The target is diazepam-binding inhibitor-like 5.

Target sequence: MFLTLHPPAFSAGHHLERAEGPSLSTPMCQVEFEMACAAIKQLKGPVSDQEKLLVYSYYKQATQGDCNIPAPPATDLKAKAKWEAWNENKGMSKMDAMRIYIAKVEELKKNEAG

Starting nanobody, numbered sequentially along the chain: QVQLQESGGGLVQAGGSLRLSCTTSGFTTPPAVYSWFRQAPGEEREFVGAIFSGTGSTDYADSVKGRFTISRDNAKNTFYLQMNSLKTEDTAVYYCAAVKLGRDILGSYTIYWGQGTQVTVSS

Every structure and every effect on binding described here is computed, not measured.

## Round 1: Lys100Arg

How would you describe the predicted impact of Lys100Arg on binding? Negligible, most likely. In the binder's CDR3 loop, Lys100 forms a salt bridge with target Asp49 but lies near the positive charge of target Lys52. Arginine loses the bridge and keeps the unfavorable neighbor, so the contacts do not explain the tie. The starting sequence remains the working design.

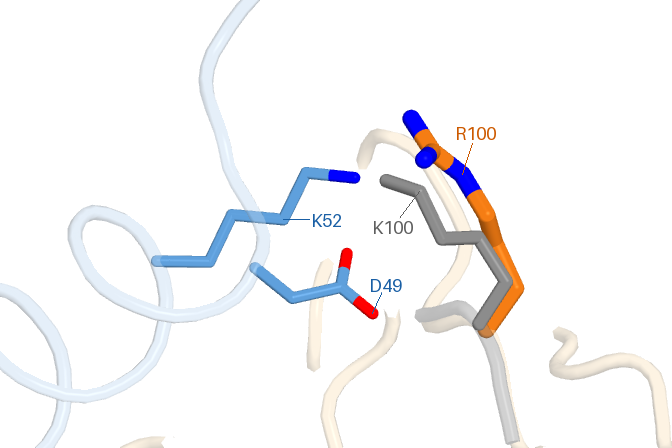
Lys100Arg, with the old side chain in gray, the new one in orange, and target Asp49 and Lys52 in blue. Only one of the repeated predictions is pictured each time, with dashes for its possible hydrogen bonds; the description keeps to bonds found in a majority of the models.

## Round 2: Tyr109Arg

Is Tyr109Arg expected to be a help, a hindrance, or neither for binding? A hindrance, so it is dropped. Tyr109 in CDR3 rests against target Lys78, and the mutant cannot be placed reliably on the target. Putting a positive charge beside that lysine is a plausible cause.

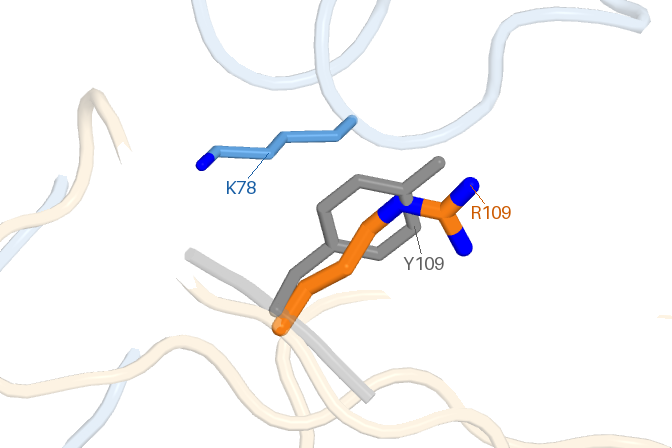
Tyr109Arg beside target Lys78.

## Round 3: Leu106Asp

Does Leu106Asp weaken or strengthen the binder's modelled grip? It strengthens it greatly, and the mutant becomes the working design. Leu106 in CDR3 lies against target Tyr56. Aspartate gives up that packing, keeps the backbone hydrogen bond to target Lys78 and adds a salt bridge to target Lys82. A negative charge appears to suit this lysine-rich stretch, though contacts elsewhere also shift.

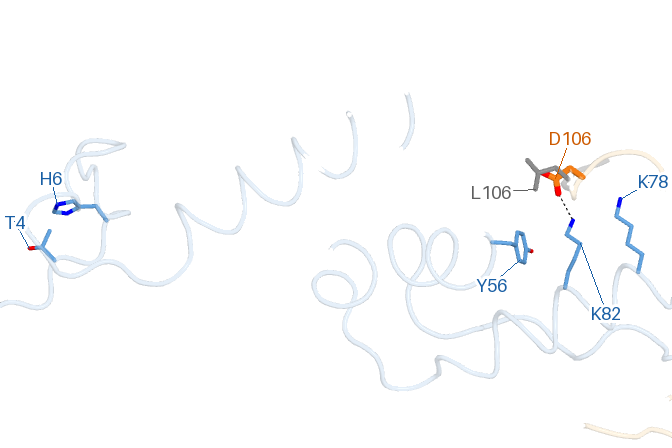
Leu106Asp with target Thr4, His6, Tyr56, Lys78 and Lys82.

## Round 4: Leu101Ile/Ile105Trp

Does Leu101Ile/Ile105Trp push the predicted affinity up or down? Far down, and neither CDR3 mutation is kept. Ile101 retains leucine's contacts and adds packing against target Lys52. Ile105 sits among target Leu53, Tyr56 and Lys82, whereas tryptophan reaches target Ile40, Val47, Lys52 and Val55. Binder Asp106 also loses its salt bridge. The bulky ring may displace the loop, but this pair cannot separate the two effects.

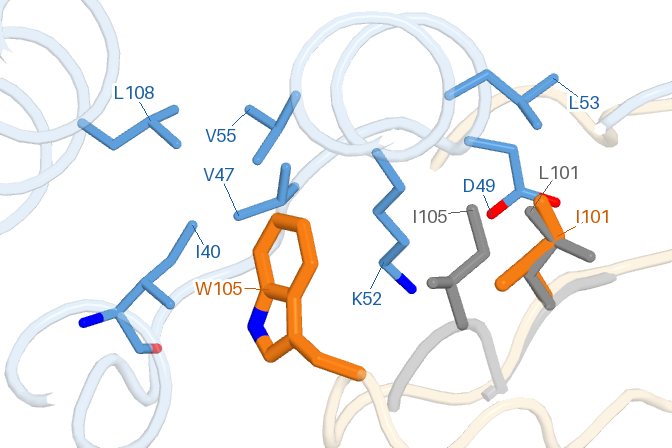
Leu101Ile/Ile105Trp, with the old binder laid onto the new pose, among target Ile40, Val47, Asp49, Lys52, Leu53 and Val55.

## Round 5: Val99Lys

What is the computed effect of Val99Lys on binding? Strongly negative, so valine stays. Val99 in CDR3 is one of several binder residues gathered around target Leu77. With lysine there, no dependable pose emerges, perhaps because a charge is costly to bury in so hydrophobic a spot.

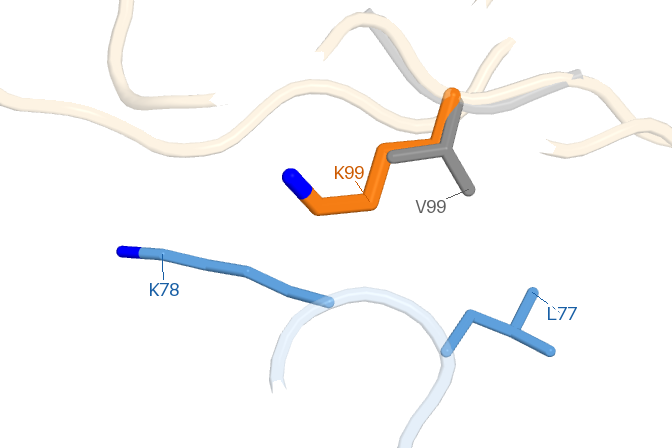
Val99Lys, laid onto the earlier design's pose, near target Leu77 and Lys78.

## Round 6: Arg103Leu

In the model, does Arg103Leu tighten or loosen the complex? It loosens it, and arginine is retained. Arg103 in CDR3 hydrogen-bonds to the backbone of target Leu43 and Lys44 and leans on the latter. Leucine only grazes target Lys52. Its shorter side chain cannot donate hydrogen bonds, which may account for the loss.

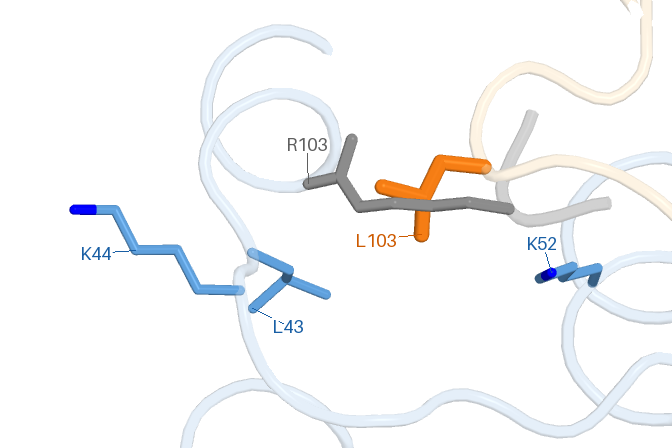
Arg103Leu with target Leu43, Lys44 and Lys52.

## Round 7: Leu101Ile/Gly107Ala

How would you describe the modelled impact of Leu101Ile/Gly107Ala on binding? Negative, most likely, so the pair is set aside. In CDR3, Ile101 again preserves leucine's contacts. Gly107 makes a backbone hydrogen bond to target Lys78, which alanine hardly reaches. The loop may need glycine's flexibility here, although neither mutation is tested alone.

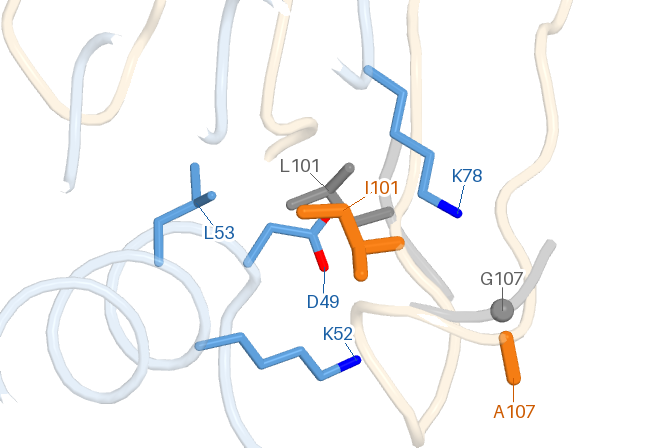
Leu101Ile/Gly107Ala with target Asp49, Lys52, Leu53 and Lys78.

## Round 8: Val33Ala/Ile105Leu

What is the verdict on Val33Ala/Ile105Leu: a help, a hindrance, or neither for predicted binding? A major hindrance, and both are discarded. Shortening Val33 in CDR1 removes its contact with target Leu77, and binder Phe37 loses hold of that residue too. In CDR3, Leu105 keeps target Tyr56 but trades packing on target Leu53 and Lys82 for Lys52. Either change could be responsible.

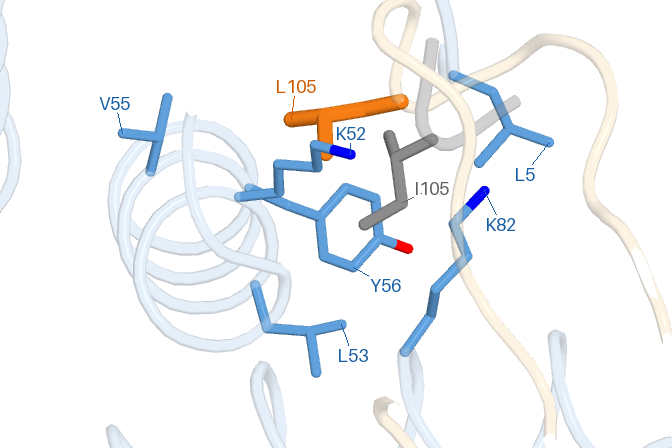
Ile105Leu with target Leu5, Lys52, Leu53, Val55, Tyr56 and Lys82.

## Round 9: Asp106Gly

Is Asp106Gly predicted to weaken or strengthen the grip on the target? To weaken it, so aspartate stays. Glycine at this CDR3 position loses both the salt bridge to target Lys82 and the backbone hydrogen bond to target Lys78. Aspartate now outranks both leucine and glycine, suggesting that its charge contributes something beyond the removal of bulk.

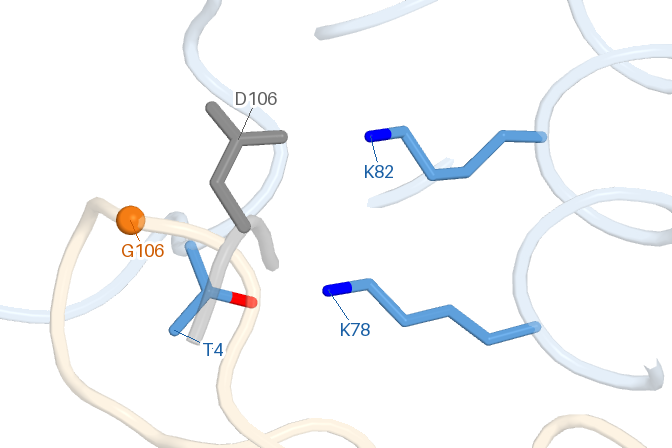
Asp106Gly with target Thr4, Lys78 and Lys82.

## Round 10: Val99Leu/Arg103Gly

Does Val99Leu/Arg103Gly move the computed affinity up or down? Neither direction, it seems, and the working design is unchanged. In CDR3, Leu99 keeps target Leu77 and extends to Lys78, while Gly103 gives up arginine's hydrogen bonds to target Leu43 and Lys44. Since replacing that arginine is costly in round 6, a gain at 99 may be offsetting a loss at 103.

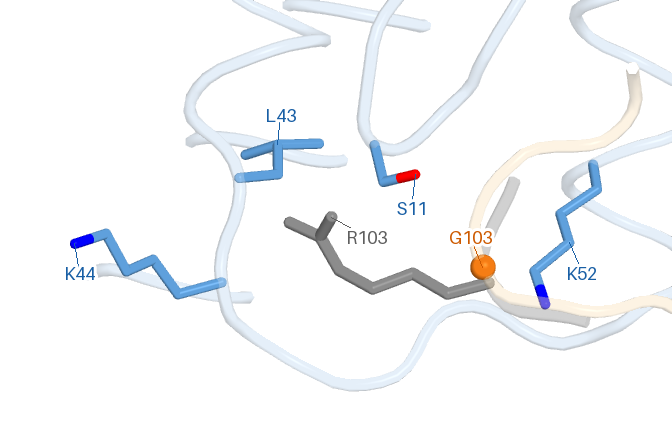
Arg103Gly with target Ser11, Leu43, Lys44 and Lys52.

## Round 11: Phe52Trp/Asp59Ser

What is the predicted effect of Phe52Trp/Asp59Ser on binding? Negative. In CDR2, Phe52 covers target Lys80, Ala81 and Glu84. Tryptophan gains a hydrogen bond to the backbone of target Leu77 but loses Glu84. Meanwhile, serine cannot replace Asp59's salt bridge to target Lys80. Either loss may matter, and the pair is not carried forward.

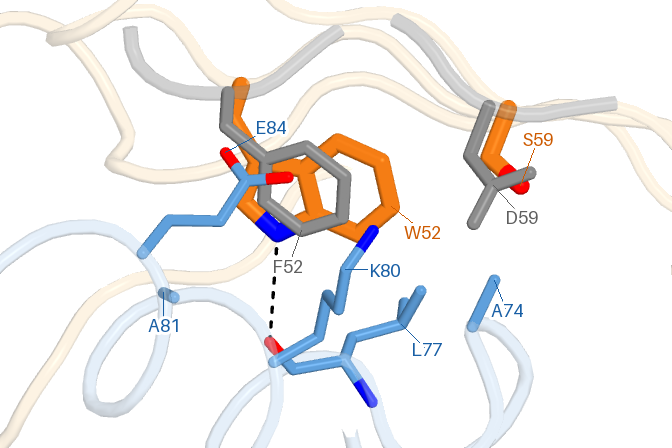
Phe52Trp/Asp59Ser with target Ala74, Leu77, Lys80, Ala81 and Glu84.

## Round 12: Thr55Lys/Ile105Asp

Does Thr55Lys/Ile105Asp tighten or loosen the modelled complex? It loosens it severely and is rejected. Thr55 in CDR2 touches target Glu84 and Glu88; lysine keeps only Glu88 and forms no salt bridge. In CDR3, Asp105 leaves the patch around target Leu53 and Tyr56 and merely brushes target Ser11. A charge probably suits that patch poorly, though the cost cannot be assigned to one mutation.

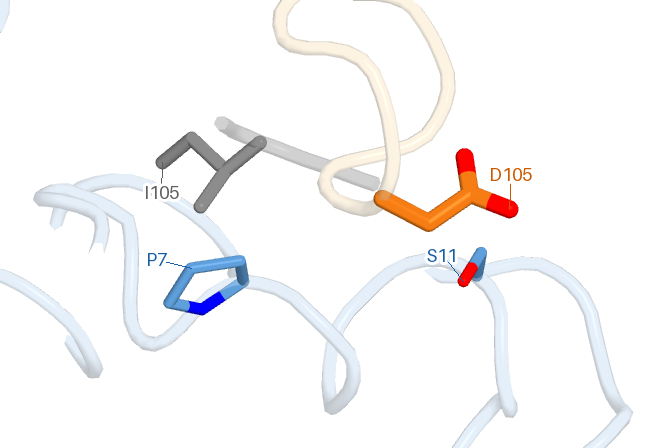
Ile105Asp, with the old binder laid onto the new pose, near target Pro7 and Ser11.

## Round 13: Ile105Leu

What impact is Ile105Leu alone expected to have on binding? A very negative one, so isoleucine stays. Leucine still meets target Leu53 and Tyr56 but exchanges target Lys82 for Lys52. Binder Asp106 loses its backbone hydrogen bond to target Lys78, as it does in round 10 at no net cost. Isoleucine's branching may fit CDR3 more closely to this site, but the contacts do not fully explain so large a drop.

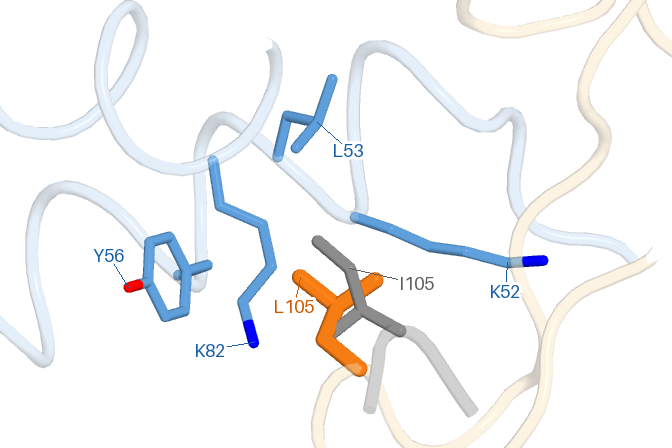
Ile105Leu with target Lys52, Leu53, Tyr56 and Lys82.

## Round 14: Gly54Leu

In the model, is Gly54Leu a help, a hindrance, or neither for binding? A help, and it joins the working design. Gly54 in CDR2 makes no lasting contact, whereas leucine settles against the target's Gln50, Leu53, Leu54 and Ala85. Binder Ser53 also gains a backbone hydrogen bond to target Gln50. Covering this largely hydrophobic surface is the likely benefit.

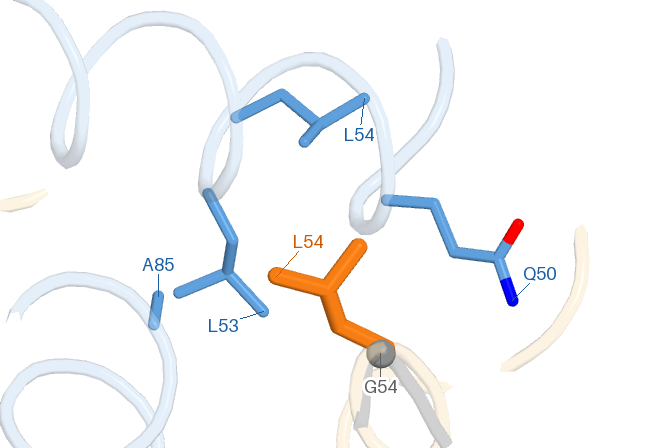
Gly54Leu with target Gln50, Leu53, Leu54 and Ala85.

## Round 15: Ser35Met

Does Ser35Met weaken or strengthen the computed grip? It weakens it sharply, and serine is retained. Ser35 in CDR1 only skims target Leu77. Methionine presses against it, but the binder's framework residues Phe37 and Phe47 lose their own contacts with that leucine. The longer side chain seems to crowd the hollow that receives it.

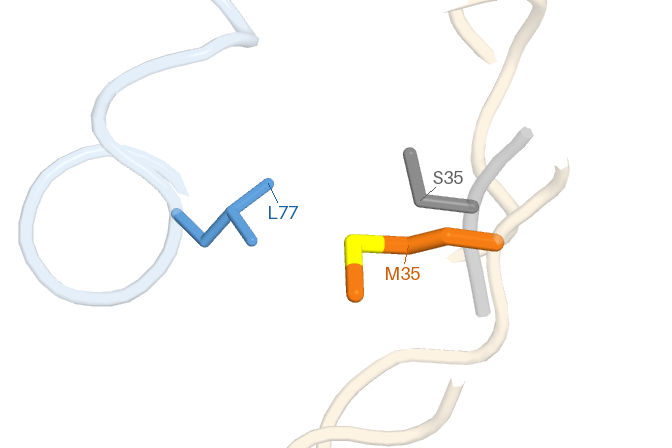
Ser35Met beside target Leu77.

## Round 16: Ser53Leu/Val99Leu

Does Ser53Leu/Val99Leu push the expected affinity up or down? Up, and both enter the working design. In CDR3, Leu99 adds target Lys78 to valine's contact with Leu77. In CDR2, the new leucine loses serine's backbone hydrogen bond to target Gln50, while binder Pro31 gains one. Fuller packing at 99 is a reasonable explanation, but neither mutation is tested by itself.

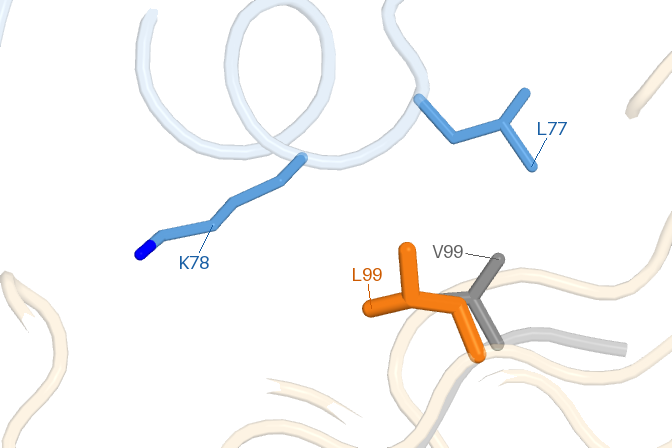
Val99Leu with target Leu77 and Lys78.

## Round 17: Ser57Thr

What is the modelled effect of Ser57Thr on binding? Neutral. Both side chains offer a hydroxyl from CDR2 that hydrogen-bonds to target Glu84. Threonine also packs against that glutamate, apparently to little effect, so the working design keeps serine.

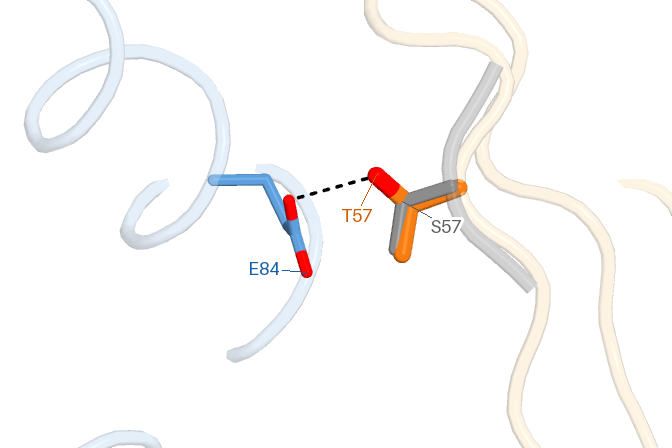
Ser57Thr beside target Glu84.

## Round 18: Thr29Asn/Leu101Asp

In the computation, does Thr29Asn/Leu101Asp tighten or loosen the complex? It loosens it greatly, and neither mutation is kept. Asn29 in CDR1 touches target Ser48 as threonine does. In CDR3, Asp101 gains a salt bridge to target Lys52, but loses leucine's packing on target Asp49, Leu53 and Lys78 and brings a like charge close to Asp49. Binder Ile105 also slips off target Leu53 and Tyr56. These changes suggest position 101 as the cause without isolating it.

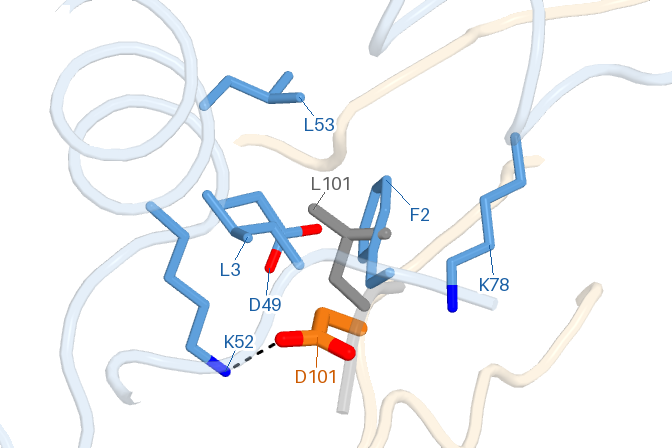
Leu101Asp with target Phe2, Leu3, Asp49, Lys52, Leu53 and Lys78.

## What this target wants

The best design in the series is that of round 16. It carries Ser53Leu/Gly54Leu/Val99Leu/Leu106Asp, has a confidently modelled interface and is predicted to bind far better than the start.

Its sequence: QVQLQESGGGLVQAGGSLRLSCTTSGFTTPPAVYSWFRQAPGEEREFVGAIFLLTGSTDYADSVKGRFTISRDNAKNTFYLQMNSLKTEDTAVYYCAALKLGRDIDGSYTIYWGQGTQVTVSS

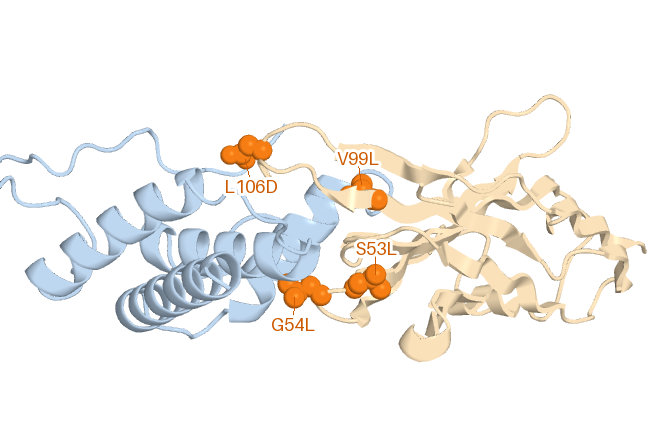
The final complex, with the target in pale blue, the binder in pale orange and the side chains that differ from the start as orange spheres.

The predictions favor a CDR3 that combines close hydrophobic packing with a well-placed negative charge. Binder Leu101 and Ile105 cover the area around target Leu53 and Tyr56, and even leucine is a poor substitute at 105. Binder Asp106 pairs with target Lys82, Arg103 reaches the target backbone, and Gly107 and Tyr109 hold target Lys78.

Around target Leu77, the favored binder has a small residue at 35 and aliphatic ones at 33 and 99. In CDR2, it has leucine at 54 to cover a hydrophobic patch and either serine or threonine at 57 facing target Glu84. It also retains Phe52 and Asp59 beside target Lys80, though these are tested only together.

The predictions argue against positive charges at binder positions 99 and 109 and against bulk at 35. On the less certain evidence of paired mutations, they also discourage aspartate at 101 or 105 and tryptophan at 105. A new contact is seldom favored here when it costs neighboring residues their fit.